Redesigning a nanobody against an HPt domain-containing protein

The target was an HPt domain-containing protein from Devosiaceae: MAVEPQVQLSQPSPQRPIDRVHLARQCLGDAHLEEEILRLFDTTIATYFDRLKLAESFDDLAANLHAIKGASVGVGAVSVAALARSMEAELRAGRPLRMEQVHDLGMAVEEVRGFIARFLAEAEG

The starting nanobody, numbered sequentially along its chain: QVQLQESGGGLVQAGGSLRLSCAASGGSLSFFVMAWFRQAPGKAREFAAGISTRTGSTDYEDSVKGRFTISRDNAKNTMYLQMNSLKPEDTAVYYCAAALFGFDPSDTNEDYYVYWGKGTQVTVSS

Predicted structure:
Amino acid sequence: MAVEPQVQLSQPSPQRPIDRVHLARQCLGDAHLEEEILRLFDTTIATYFDRLKLAESFDDLAANLHAIKGASVGVGAVSVAALARSMEAELRAGRPLRMEQVHDLGMAVEEVRGFIARFLAEAEG
Amino acid sequence: QVQLQESGGGLVQAGGSLRLSCAASGGSLSFFVMAWFRQAPGKAREFAAGISTRTGSTDYEDSVKGRFTISRDNAKNTMYLQMNSLKPEDTAVYYCAAALFGFDPSDTNEDYYVYWGKGTQVTVSS
């Protein structure tokens, strides 16, 4: 084996949109459950992000960010969870979200969705 | 929005039983892990029992194993916690919680659980 998983954690690494070890543990090592949860996450995260972009109230923004954070923690989408947590903290501190934060979250969501699409295509494939 | 409503709390003598219910409304059920957390006076809130709504897998905190049984009625969108052989140390506010994405009922991290009820008081007298 040329590469150990622990080496990847200690290096400036390529993006790992989903923590695969976490996902496997959440799915009890069952590949069918992993596919099921990823399909559900893909559609749900897209819906929540769309709602976030269209939110017209502080409460709607906070509710969508909270849901994005929790869903992302569940599947191991660590970058999305971290961004959502930071944005939620801004709202709790009484500060409005900046457009760049919403943009950065969108980029992280698209990266995760791209990973999921490739993962599912290979599994079906 | 998912909303969770607990019921069934109350005062009971040691050795007695109670059944808590948690009704979920306002959302899809297709991916939940549901759990009961409890917070005793002066202590941090802690995991008590969890169940995967998809696989039926369960997990329990050690001090309640064999005495508490978590179950779910998918048709009624309701989770239950049957609590038998209650002890004064079981006195706490019990919270229903639900996680969106996952099937691991043993995850005790509160950030995993997105939706929470307001809690129901259980008091076990000696």

All structures and outcomes here were computed, and none was measured in a laboratory.

Step 1. Changing the binder's Ser28 to Thr in CDR1, Ser57 to Lys in CDR2 and Phe103 to Leu in CDR3 lowered predicted affinity relative to the template (the best design so far, here the starting nanobody). None of the original residues had a steady hold on the target, and the variant could not be placed reliably, so the contacts offered no explanation.

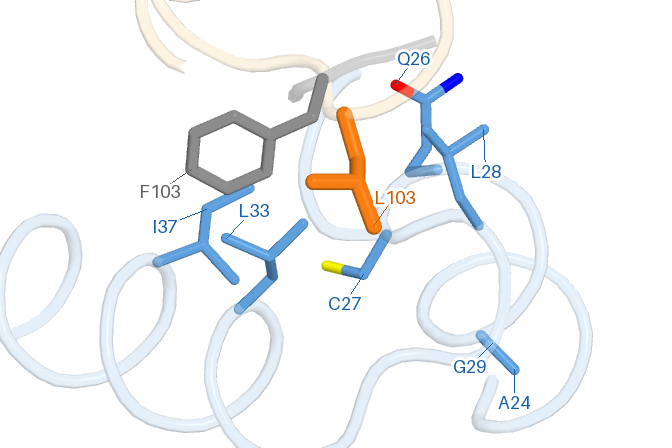
Phe103 to Leu overlaid on the template's pose near target Gln26, Cys27, Leu33 and Ile37, with the old side chain gray, the new one orange and target residues blue. Throughout, dashed lines are the polar contacts of just the one model drawn; only those that persist from model to model count as bonds in the text.

Step 2. With Gly102 to Leu, Phe103 to Asp and Val114 to His, all in CDR3, the nanobody was predicted to bind far worse. These positions had lacked consistent contacts, and no dependable pose emerged. Losing a flexible glycine or adding a charge may have disturbed the loop.

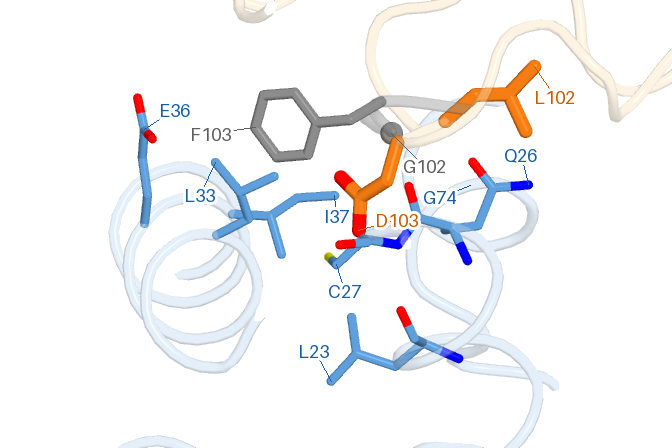
Phe103 to Asp and Gly102 to Leu overlaid on the template's pose near target Gln26, Cys27, Leu33 and Ile37.

Step 3. Thr55 to Ser in CDR2, with Phe101 to Ser and Tyr112 to Trp in CDR3, was expected to give a weaker binder. Of these, only Phe101 had engaged the target steadily, lying against Ile37, Phe41, Ala71, Gly74 and Val75. A small polar serine could hardly cover that nonpolar helical surface, a likely reason the pose became uncertain, although the change was not tested alone.

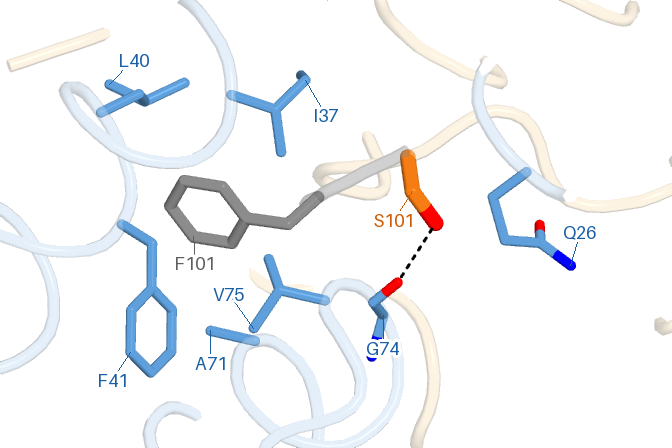
Phe101 to Ser beside target Ile37, Phe41, Ala71, Gly74 and Val75.

Step 4. Predicted affinity was lower for Phe31 to Trp in CDR1 combined with Phe103 to Asp. Neither phenylalanine had made a lasting target contact, and the variant's placement was too doubtful to show whether the extra bulk or the charge was responsible.

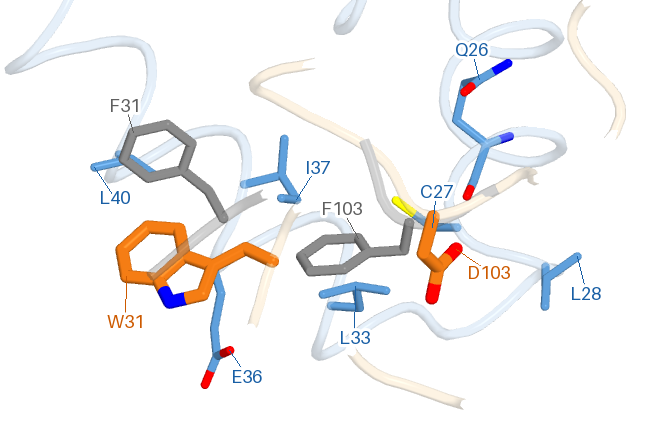
Phe103 to Asp and Phe31 to Trp near target Cys27, Leu33, Ile37 and Leu40.

Step 5. A variant carrying Ser30 to Arg in CDR1 and Phe103 to Leu was predicted to bind worse. It had no convincing pose, and neither replaced residue had held the target consistently, leaving the cause open.

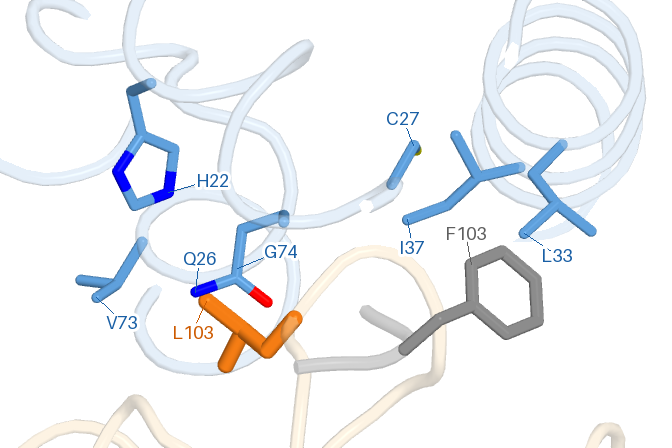
Phe103 to Leu overlaid on the template's pose near target Gln26, Cys27, Leu33 and Ile37.

Step 6. Ser30 to Gly, Phe103 to Gly and Pro105 to Val together made for a weaker expected binder. No steady contact was at stake, and the new pose was unreliable. Adding glycines and removing a proline could have loosened the loops, making them costlier to order against the target.

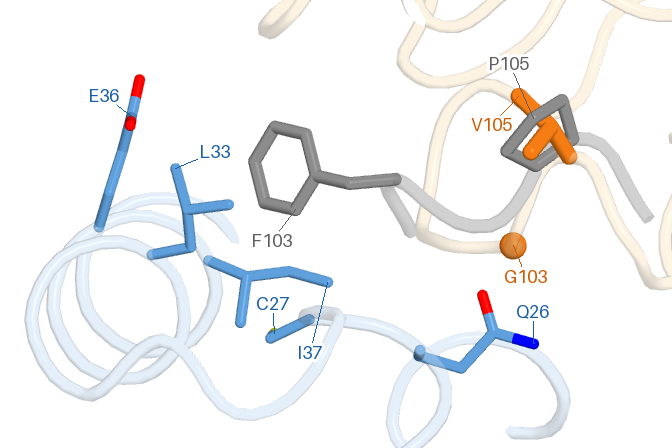
Phe103 to Gly and Pro105 to Val overlaid on the template's pose near target Gln26, Leu33 and Ile37.

Step 7. Arg54 to His in CDR2, with Gly102 to Leu and Asp111 to Trp in CDR3, left predicted affinity about the same. All started without steady contacts. In a shifted pose, Trp111 lay against target Arg51, Asp60 and Asn64 and made a backbone hydrogen bond to Arg51. His54 grazed target Gln26, Leu102 found no regular partner, and the binder's Phe31 reached target Ile37. These new contacts brought no net gain, so the template stayed.

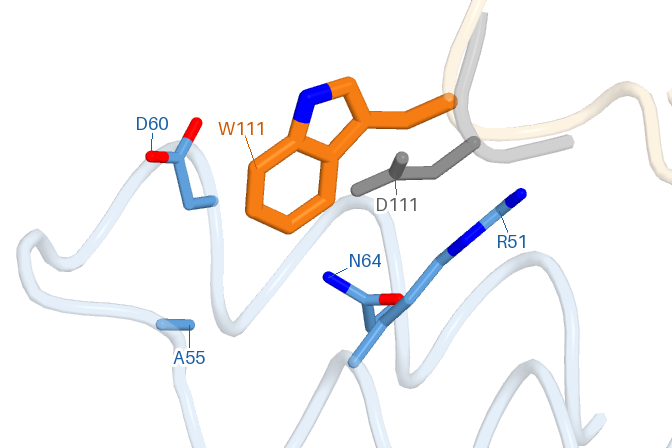
Asp111 to Trp near target Arg51, Asp60 and Asn64, with the old binder overlaid on the new pose.

Step 8. The nanobody was predicted to bind worse after Phe31 to Leu, Asp104 to Glu and Tyr112 to Asp. The old side chains had no persistent target partners and the variant could not be positioned with confidence, so the loss went unexplained.

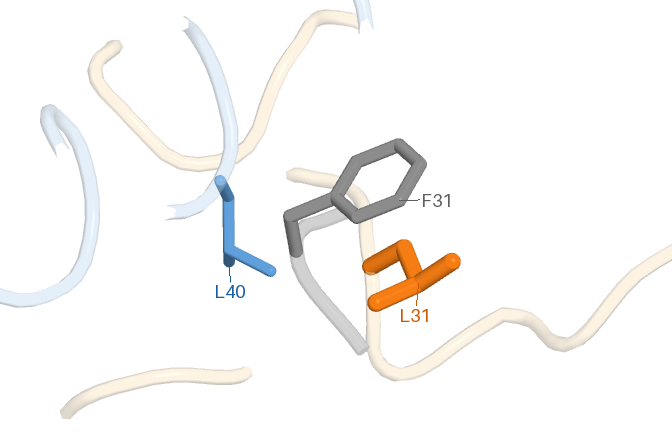
Phe31 to Leu overlaid on the template's pose near target Leu40.

Step 9. Phe103 to Tyr, Tyr112 to Leu and Val114 to Thr gave a lower predicted affinity. These changes made two nonpolar CDR3 side chains more polar and removed an aromatic ring elsewhere. With no firm contacts beforehand and no trustworthy pose afterwards, none could be singled out.

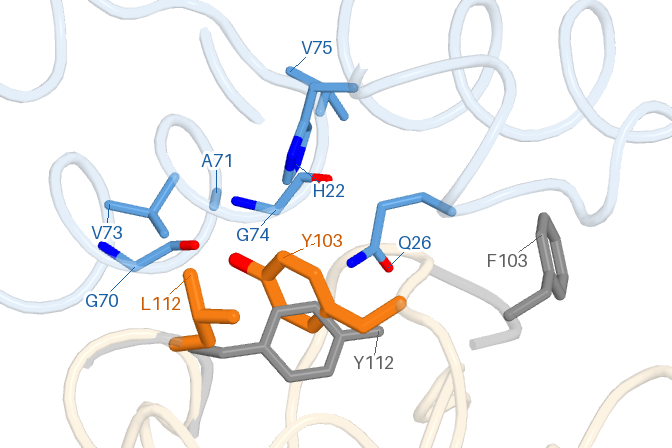
Phe103 to Tyr and Tyr112 to Leu overlaid on the template's pose near target His22, Gln26, Val73 and Gly74.

Step 10. Phe31 to Met, Leu100 to Gln and Asp104 to Asn produced what was expected to be a stronger binder, and it became the template. The pose shifted, and Gln100 settled against target Ala71, which the leucine had only brushed. Met31 and Asn104, at positions previously without steady partners, met target Glu36 and Leu28 respectively. The binder's Phe103 also gained contact with target Gln26, and its Tyr112 with His22. A neutral amide may sit beside a leucine more easily than a carboxylate does, but the gain belonged to the changes as a set.

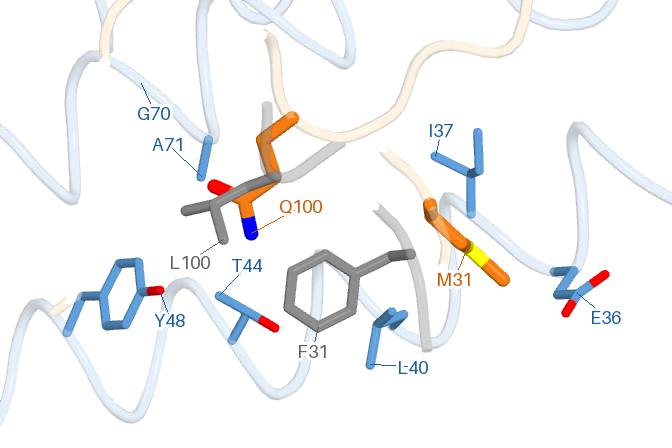
Leu100 to Gln and Phe31 to Met near target Glu36, Leu40 and Ala71.

Step 11. Predicted affinity was far lower with Phe101 to Lys, Asn104 to Asp and Tyr115 to Arg, all in CDR3. In the template, Phe101 had covered target Ile37, Leu40, Phe41, Ala71, Gly74 and Val75, while Asn104 rested on Leu28 and Tyr115 on His66. Each became charged, and no reliable pose remained. Burying lysine in the hydrophobic patch was plausibly the greatest cost.

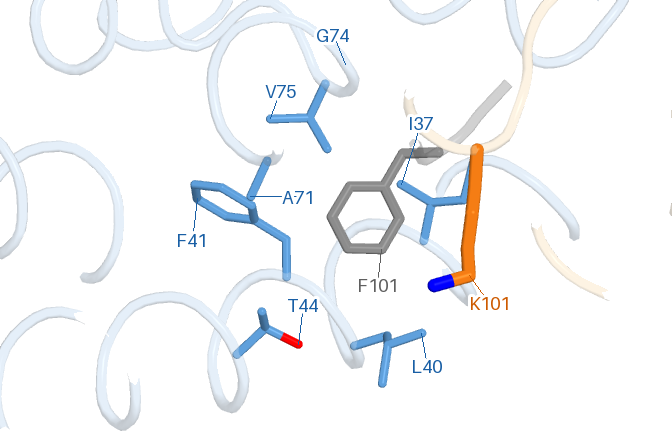
Phe101 to Lys overlaid on the template's pose among target Ile37, Leu40, Phe41, Ala71 and Val75.

Step 12. Ser30 to Phe, Gln100 to Gly and Phe103 to Leu yielded a design predicted to bind much worse. Ser30 had made no steady contact, but Gln100 had rested on target Ala71. Phe103 had lain against target Gln26, Cys27, Leu33 and Ile37, with a hydrogen bond between its backbone and that of Gln26. The variant's pose was uncertain. Glycine may have both removed the Ala71 contact and slackened the loop beside the binder's Phe101.

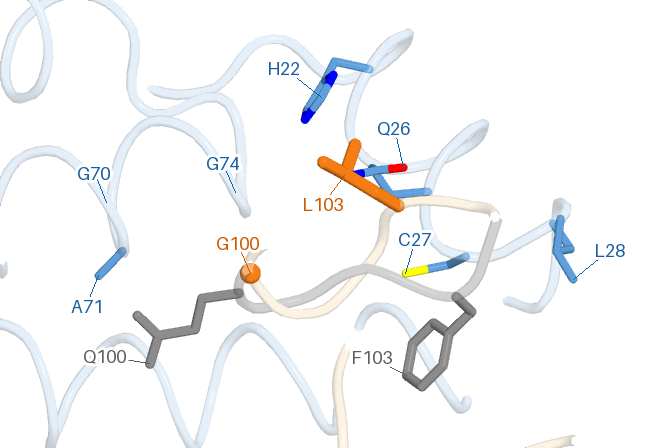
Phe103 to Leu and Gln100 to Gly overlaid on the template's pose near target Gln26, Cys27 and Ala71.

Step 13. Pairing Thr55 to Ser with Phe103 to Leu raised predicted affinity, and this design took over as the template. Position 55 had no steady contact before or after. Leu103 kept a backbone hydrogen bond to target Gln26 and the packing against Cys27, Leu33 and Ile37, though it no longer packed against Gln26. The binder's Met31 gained target Ile37, and its Asp107 formed a salt bridge with target Arg25. The smaller hydrophobic residue may have let the loops seat better. However, both changes had appeared in designs predicted to be weaker, so any benefit probably depended on the accompanying residues.

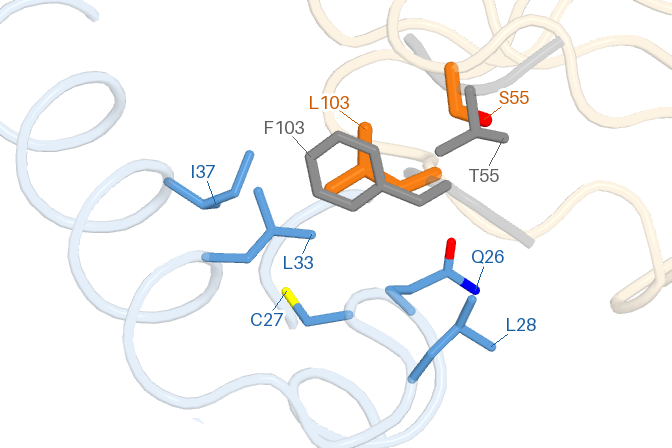
Phe103 to Leu, made together with Thr55 to Ser, near target Gln26, Cys27, Leu33 and Ile37.

Step 14. A much weaker binder was expected from Gln100 to Pro and Asp111 to Glu. Gln100 had packed against target Ala71 and hydrogen-bonded to its backbone, whereas proline, unable to donate such a bond, merely skimmed target Leu40 in a shifted pose. Asp111 had only grazed target Glu4 and Val73, while Glu111 formed salt bridges with Lys69 and Arg85. The binder's Tyr113, Val114 and Tyr115 made new contacts with target His66, Ala67 and Tyr48, respectively. Yet its Phe101 lost target Ile37, and its Asn104 lost both a hydrogen bond to the Arg25 backbone and contact with Gln26. The gains apparently could not make up for this disrupted core.

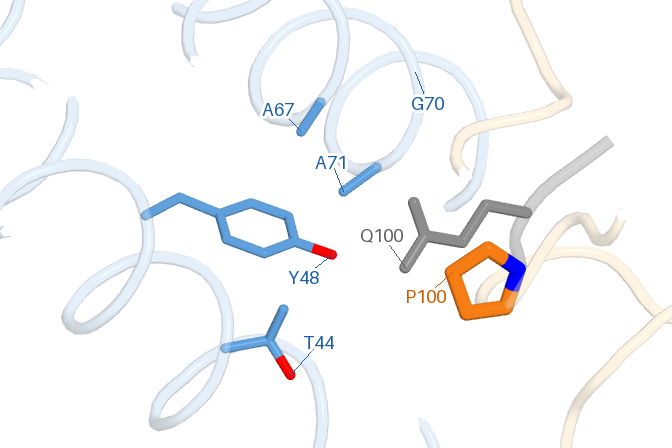
Gln100 to Pro near target Thr44, Tyr48, Ala67 and Ala71.

Step 15. With Phe101 to Leu, Asn109 to Asp and Asp111 to Leu, the nanobody was predicted to bind far worse. Asn109 had lacked a steady partner and Asp111 was only marginally in contact, but Phe101 had spanned target Ile37, Leu40, Phe41, Thr44, Ala71, Gly74 and Val75. No credible pose survived. Leucine, though hydrophobic, may have been too small to replace the broad ring, but the other changes could also have contributed.

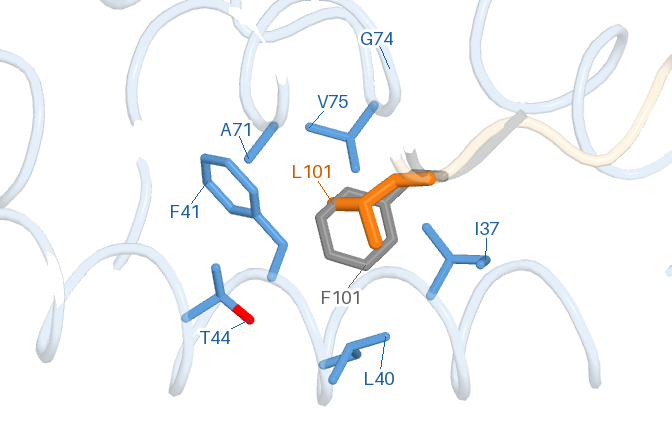
Phe101 to Leu overlaid on the template's pose among target Ile37, Leu40, Phe41, Thr44, Ala71 and Val75.

The best design came from step 13 and carried Phe31 to Met, Thr55 to Ser, Leu100 to Gln, Phe103 to Leu and Asp104 to Asn. Its predicted affinity was far higher than the starting nanobody's, although confidence in the modelled interface was only moderate.

Its sequence was: QVQLQESGGGLVQAGGSLRLSCAASGGSLSMFVMAWFRQAPGKAREFAAGISTRSGSTDYEDSVKGRFTISRDNAKNTMYLQMNSLKPEDTAVYYCAAAQFGLNPSDTNEDYYVYWGKGTQVTVSS

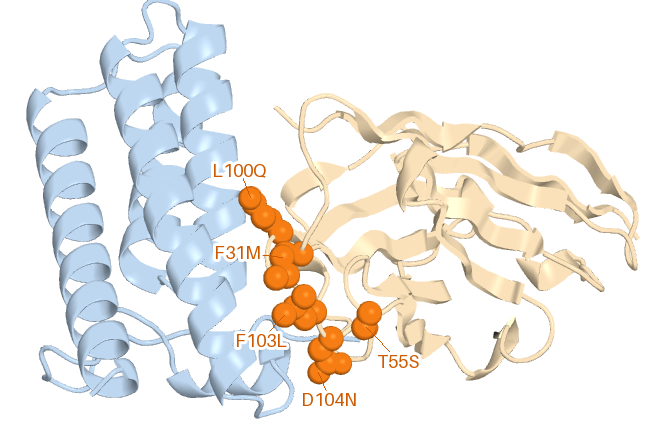
The whole final complex, with the target pale blue, the binder pale orange and side chains that differ from the start as orange spheres.

Against this target, the predictions favored an interface carried mainly by CDR3, with phenylalanine at binder position 101 covering the hydrophobic surface around target Ile37, Leu40, Phe41 and Val75. Beside it, they favored glutamine at 100 to hydrogen-bond to the target's Ala71 backbone, leucine at 103 against Cys27, Leu33 and Ile37, and neutral asparagine at 104 to reach the Arg25 backbone. A flexible, nonpolar methionine at binder position 31 extended the packing over target Ile37 and Leu40.

Around that core, the favored design matched charges, pairing binder Asp107 with target Arg25 and binder Arg54 with target Glu36. Its Tyr112 lay against target His22 and Val73, and its Val114 and Tyr115 against His66. Since changes always came in groups, the preferences at single positions remain inferences. The predictions argued against small, charged or aliphatic replacements at binder position 101, glycine or proline at 100, aspartate at 103, and new peripheral contacts gained at the expense of the core.